Q: How does a binder grip a helical surface where small nonpolar side chains lie among charged ones? The target is sulfur reduction protein DsrE from Hyphomicrobiales, possibly a single domain, and the binder is a 67-residue minibinder.

Target sequence: MVILIDSDEEKVMRHAIAYIVNLSRAYSEKDEPLSIEVVANGSGIKLFRADTSPFQKELTALRGAYADVVYSMCGSSHALAEQRENKSIPLMEGARLVPYGISRVVDLQEQGWTLVQG

Starting binder: SSNLTPAERAALERLVARLKRQIRIVQELIEDLAKEGNPDDREIIQALRGLKEAYEKRLERVERALQ

Modelled complex:
Amino acid sequence: MVILIDSDEEKVMRHAIAYIVNLSRAYSEKDEPLSIEVVANGSGIKLFRADTSPFQKELTALRGAYADVVYSMCGSSHALAEQRENKSIPLMEGARLVPYGISRVVDLQEQGWTLVQG
Amino acid sequence: SSNLTPAERAALERLVARLKRQIRIVQELIEDLAKEGNPDDREIIQALRGLKEAYEKRLERVERALQ
């Protein structure tokens, strides 16, 4: 399961968190393994920036409760934001950079992952 | 119980420990969000309660298998 977030709206972010939780519930009820990667693109990088994310506690708890959740920030979007804001932008603990968010989404789908739009 | 090899028992005991940790983390998050009282978190809180219940049901099954 790959969830793509390309919006800075808190409503969209809350939906993404709810998707992680509800998918985890559904697969736990079936006793089936699930891997989740959340990819943040464009303005969606707000979710994984340590200086802007309103949901770091929730994301950290979910990663701690479910080891198969990965948080990936688009590296090109991160670099553009650092250039535009003229500062270093830290990632929240547990998030990582990928070179291009959209390329990561394509790669995962080619591996059989289902895309969910945040 | 009497059908478990030592390796199988150890694996189930590790699963019990993992499920208990998952329940504790989810419960703590539910409590933190409820304390903050933000009405926009209502859907997330209900989803987390459902997840906790799913983990609890799985824990009950695993604990029964260990008896």

A: It has to cover the nonpolar patches while giving the charges partners or water. Binder helix 1 lays I25 and L29 across the target's K57 to A65 stretch. Helix 2 sets I44, A47, L48 and L51 around target I17 and V21, with salt bridges at either end to target R14 and D31. All structures and outcomes here come from computer models, not measurements.

Q: The starting design is our first reference. If we introduce A47V, should we expect the binder to improve?

A: No, expect a large decline. The binder's alanine rests against target V21, and valine also reaches A18 and N22. The extra contact may amount to crowding, with a branched side chain so close to the target helix.

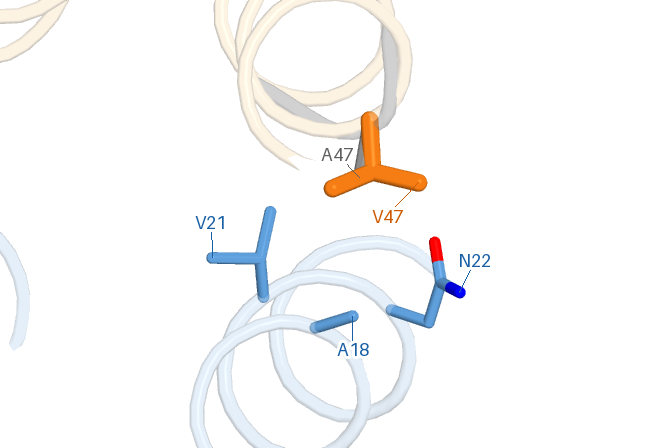
A47V, with the old side chain in gray, the new in orange, and target A18, V21 and N22 in blue. These views use one predicted model apiece and draw its polar contacts as dashes; the description keeps to bonds found in a majority of the models.

Q: Does L29F likely improve, impair or maintain binding?

A: It likely impairs it severely. The binder's leucine lies against target K57, E58 and A61, whereas the phenylalanine variant cannot be placed reliably. A rigid ring may be too bulky here.

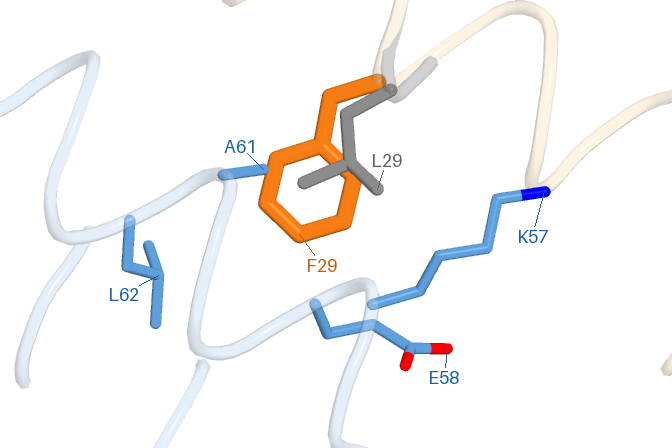
L29F near target K57, E58, A61 and L62.

Q: Does R21N/L29K/A47N/A54Q weaken binding?

A: Yes, greatly, by prediction, and no dependable complex emerges. In the reference, binder R21 hydrogen-bonds to the backbone of target G64, L29 and A47 supply nonpolar contact, and A54 grazes target R25, S28 and E29. Making nonpolar positions polar could be costly, but no single change can be blamed.

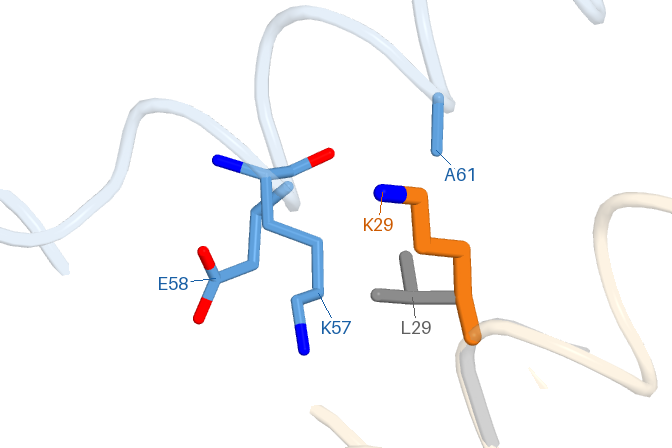
L29K laid onto the reference pose, near target K57, E58 and A61.

Q: What is the expected affinity change for R58Q?

A: None to speak of. The binder trades a salt bridge with target D31 for a hydrogen bond to target S28, apparently an even exchange. The starting design remains the reference.

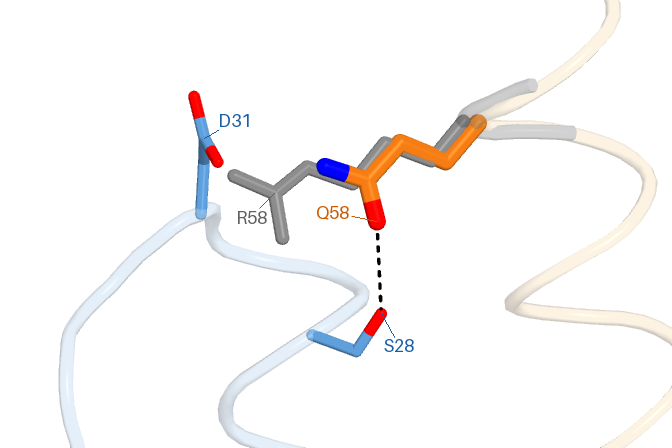
R58Q with target S28 and D31.

Q: Imagine a binder differing from the reference only by I25V. How does its affinity compare?

A: It is predicted to be lower. The binder's isoleucine spans target A61, G64 and A65, while the shorter valine loses G64. Glycine leaves a shallow hollow, which isoleucine's extra carbon probably helps fill.

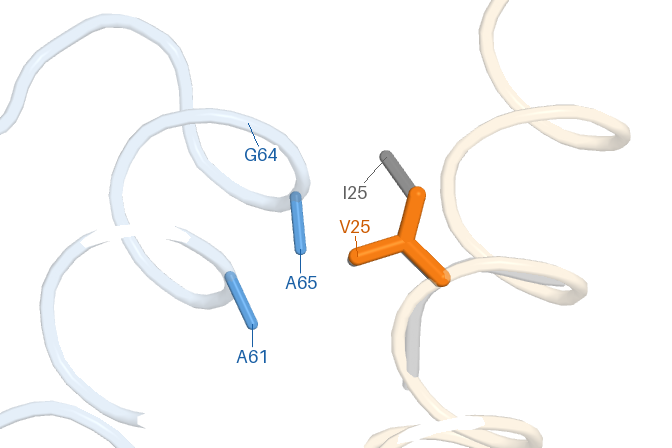
I25V with target A61, G64 and A65.

Q: Does Q22G compromise recognition of the target?

A: No, predicted recognition improves, and this becomes the reference. The binder's glutamine leans on target A65 and hydrogen-bonds to its backbone, whereas glycine hardly reaches it. Elsewhere, binder A54 gains contact with target R25, and binder R61 bonds to the backbone of target S28. Removing the side chain may let the whole binder settle better.

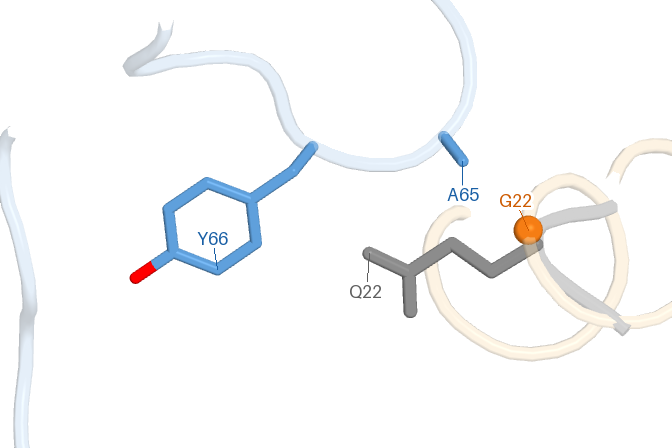
Q22G beside target A65 and Y66.

Q: If we introduce D40E, should we expect an improvement?

A: No, expect no meaningful change. The binder's aspartate lies against target R14. The longer glutamate adds a salt bridge and a backbone hydrogen bond there, but also approaches the negative target E10. Attraction and repulsion may cancel, and the change is not kept.

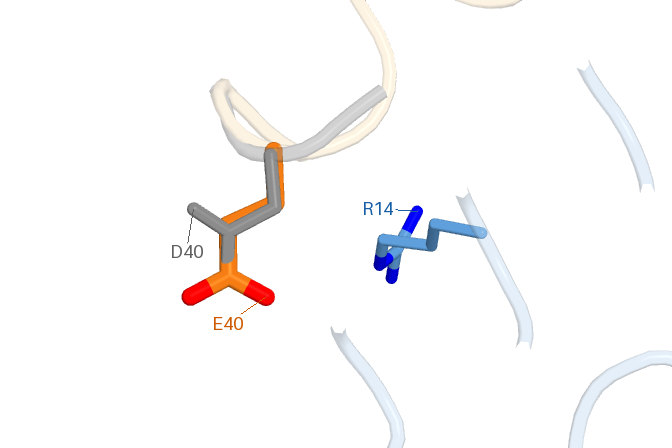
D40E with target R14.

Q: What is your estimate for V16A/I25V/D32I/R58Q?

A: It likely maintains binding, so the reference stays. Binder position 16 has no steady contact either way, V25 retains only target A61, and I32 touches target K57 without aspartate's salt bridge. Binder Q58 swaps its predecessor's salt bridge for hydrogen bonds to target S28, D31 and Y66. Binder L15, R18 and L19 also engage Y66, while L29 leaves K57. Gains may be masking losses.

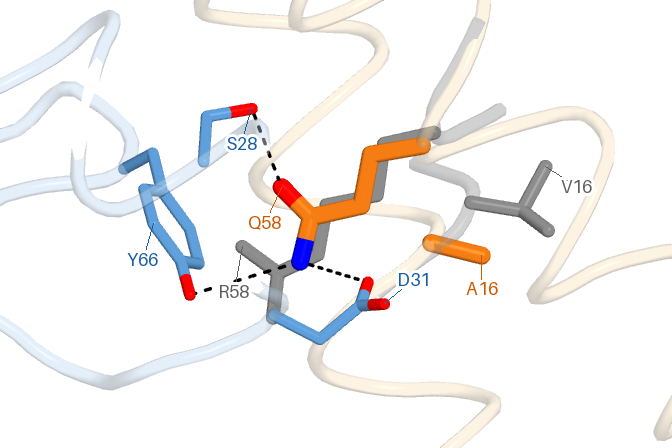
R58Q and V16A, with target S28, D31 and Y66.

Q: Does L51M weaken binding?

A: No, predicted binding looks unaffected. The binder's methionine keeps leucine's contacts with target V21 and S24 but exchanges R25 for L62, and binder Y55 gains a hydrogen bond to the backbone of target A65. A flexible nonpolar chain seems to fit equally well. Leucine stays.

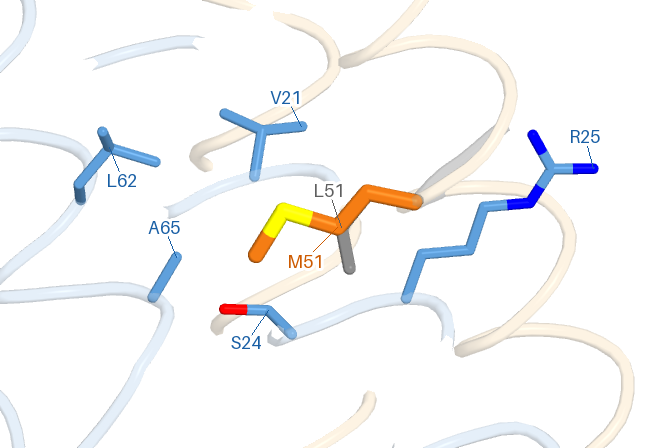
L51M among target V21, S24, R25, L62 and A65.

Q: What affinity change is expected for D32E/E43T/A54D/R61V?

A: A large decrease, with no trustworthy placement. In the reference, binder D32 pairs with target K57, E43 skims target H15 and A18, A54 meets target R25, and R61 holds target S28 and D31. Valine cannot make R61's polar bonds, and D54 could bring a negative charge near target E29. Either is a plausible cause, but neither is isolated.

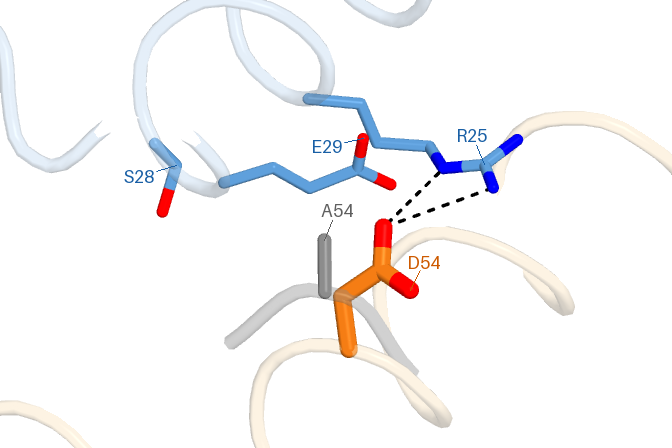
A54D near target R25, S28 and E29.

Q: Suppose only G22L distinguishes a binder from the reference. How does its affinity compare?

A: It is predicted to be far lower. The binder's glycine sits just off target A65, and with leucine the models find no convincing complex. That small gap probably cannot hold a bulky side chain.

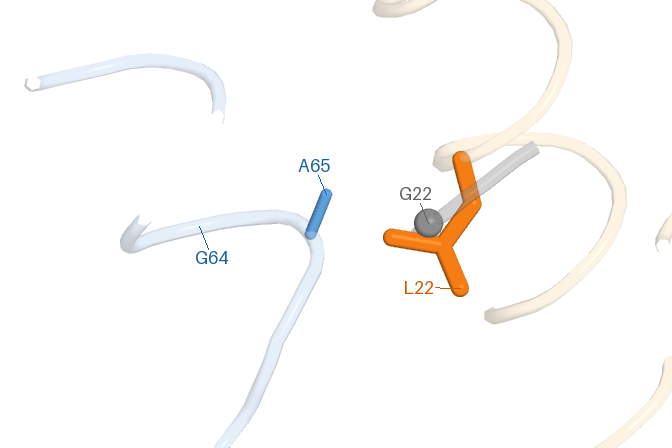
G22L beside target G64 and A65.

Q: Does G50A compromise recognition?

A: No, predicted recognition is unaffected. The added methyl turns a glancing contact with target R25 into a closer one, apparently too small a gain to matter. The binder keeps G50.

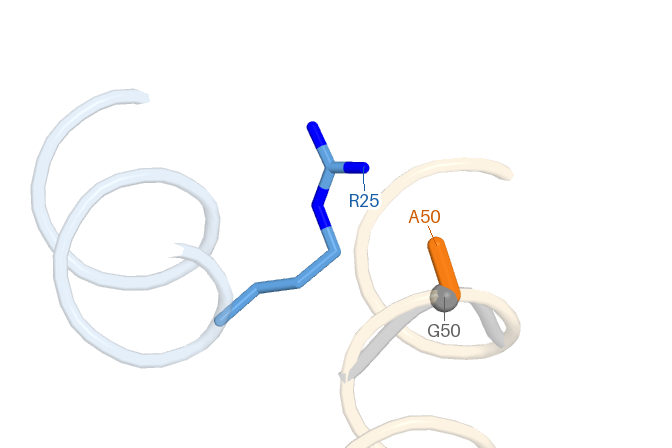
G50A with target R25.

Q: With G22I, should we expect the binder to improve?

A: No, expect a steep decline. Isoleucine reaches target A65 more fully than glycine, but binder I25 loses target G64, binder A54 loses target R25, and binder R61 loses its bond to the target S28 backbone. Bulk here seems to prop the partners apart, which would also explain the leucine result.

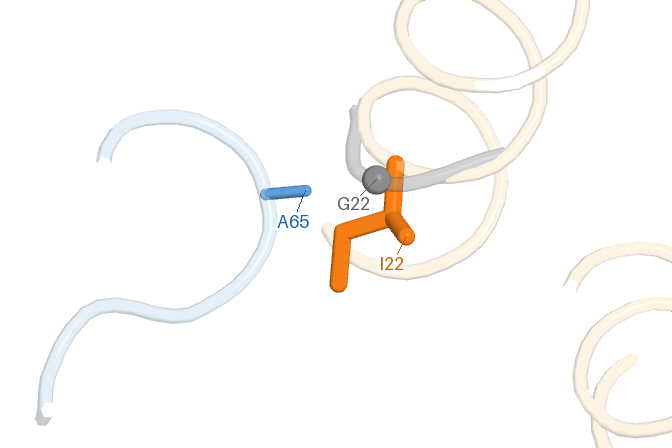
G22I with target A65.

Q: On the current reference, is R58Q likely to improve, impair or maintain binding?

A: It likely improves it, and this becomes the reference. Binder Q58 again gives up the salt bridge to target D31, but now nestles against target S28 as well as hydrogen-bonding to it. Binder A54 adds a backbone hydrogen bond to S28. Since the same change is neutral on the starting design, its value appears to depend on the fit that G22 allows.

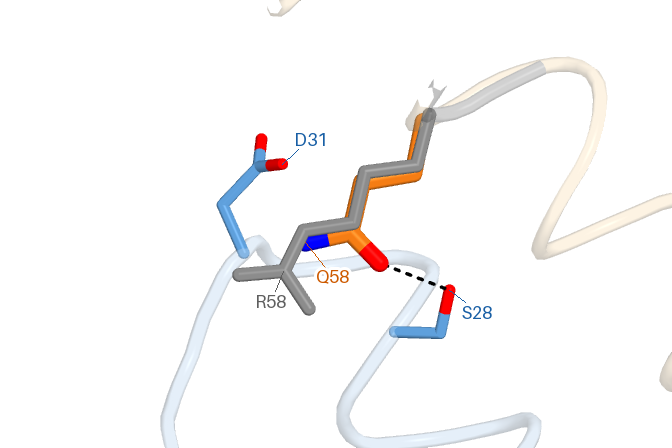
R58Q with target S28 and D31.

Q: Does R18K/R21L/I25L/I44V weaken binding?

A: Yes, in the predictions it does. Binder positions 18 and 21 make only faint contact before and after. Binder L25 keeps target G64 but loses A61 and A65, while V44 loses target R14 and scarcely reaches I17. New contacts from binder L15 and L19 to target Y66 do not appear to compensate. Thinner nonpolar coverage is a likely cause, though the changes cannot be separated.

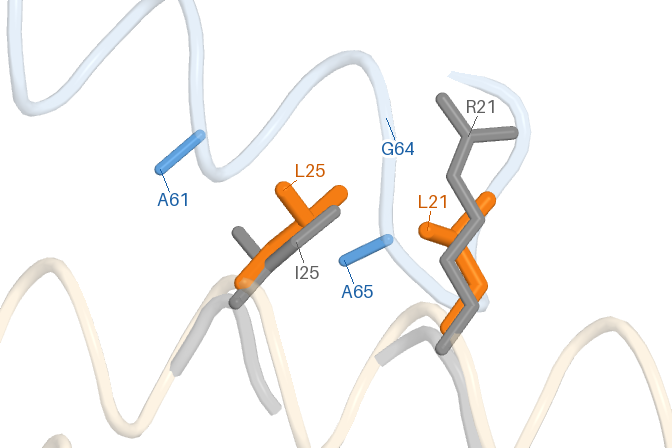
I25L and R21L, with target A61, G64 and A65.

Q: What is the expected affinity change for D32V/D40E/I44L/A47D?

A: An increase, making this the reference. Binder V32 rests on target K57, which D32 only brushes in the preceding design. Binder E40 forms a salt bridge with target R14, despite nearby E10, and L44 keeps target I17 but leaves R14. Binder D47 only skims target A18, V21 and N22, in place of alanine's firmer contact with V21. Binder L29 and L33 also lose target K57 and E58, respectively. The contacts do not clearly explain the gain, and D40E alone is neutral on an earlier reference, so the credit belongs to the set.

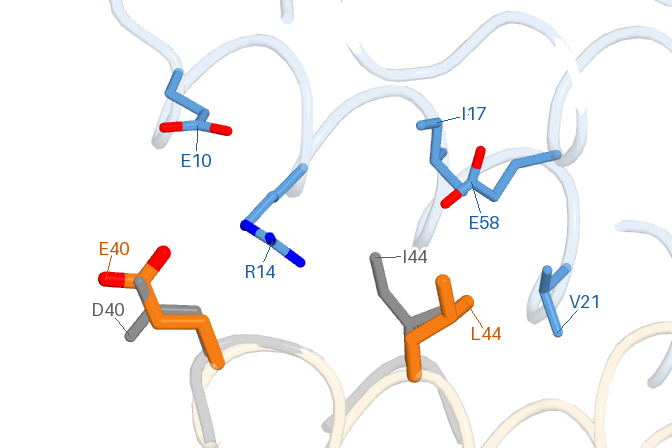
I44L and D40E, with target E10, R14, I17, V21 and E58.

Q: Imagine the reference with only L51Y added. How does its affinity compare?

A: It is predicted to be much lower, and the variant has no reliable docked position. The binder's leucine fits among target V21, S24 and R25. Methionine is tolerated there, so tyrosine's broad, rigid ring and polar tip are the probable obstacles.

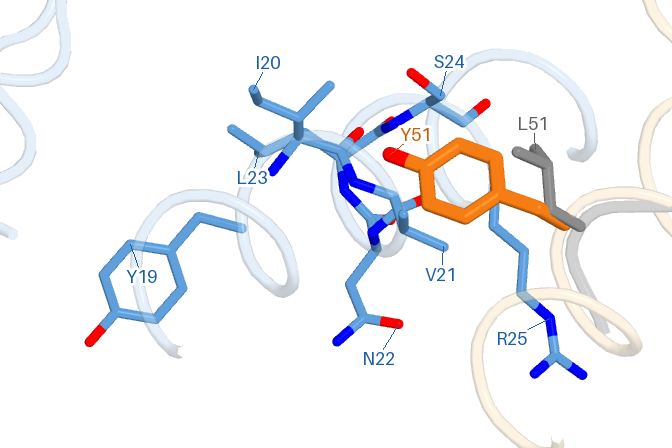
L51Y laid onto the reference pose, near target V21, S24 and R25.

Q: Which design is best overall?

A: The one carrying Q22G/D32V/D40E/I44L/A47D/R58Q. It is predicted to bind far better than the start, and its interface is modelled with confidence.

Final binder: SSNLTPAERAALERLVARLKRGIRIVQELIEVLAKEGNPEDRELIQDLRGLKEAYEKQLERVERALQ

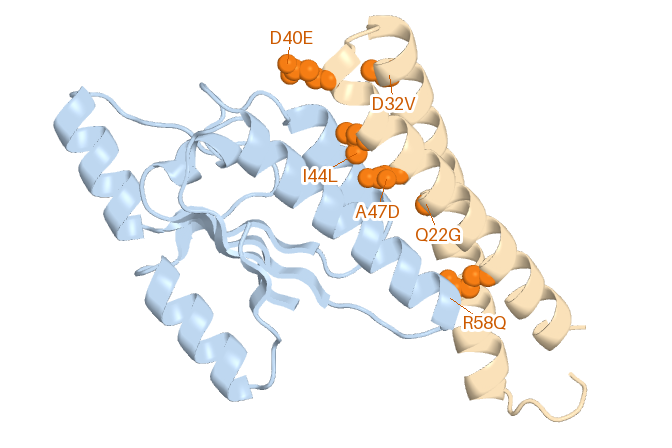
The final complex, with the target pale blue, the binder pale orange, and side chains that differ from the start as orange spheres.

Q: What does this target want from a binder?

A: The predictions favor a close-fitting aliphatic center. On binder helix 1, that means isoleucine at 25 over target A61, G64 and A65, leucine at 29 against target E58 and A61, and glycine at 22 to leave room. On helix 2, binder L44 and L48 cover target I17 and V21, and position 51 takes leucine or methionine.

Polar partners surround that center. Binder E40 and D41 pair with target R14, binder E36 with target K57, and binder R21 with the target G64 backbone. Binder R61 holds target D31 and S28, and glutamine at 58 is favored against S28 once G22 is present. Binder V32 and D47 are supported only as part of a combination.

The predictions disfavor bulk at binder position 22, aromatic rings at 29 and 51, and valine at 25 or 47. On this surface, an added contact seems useful only when the rest of the interface can stay seated.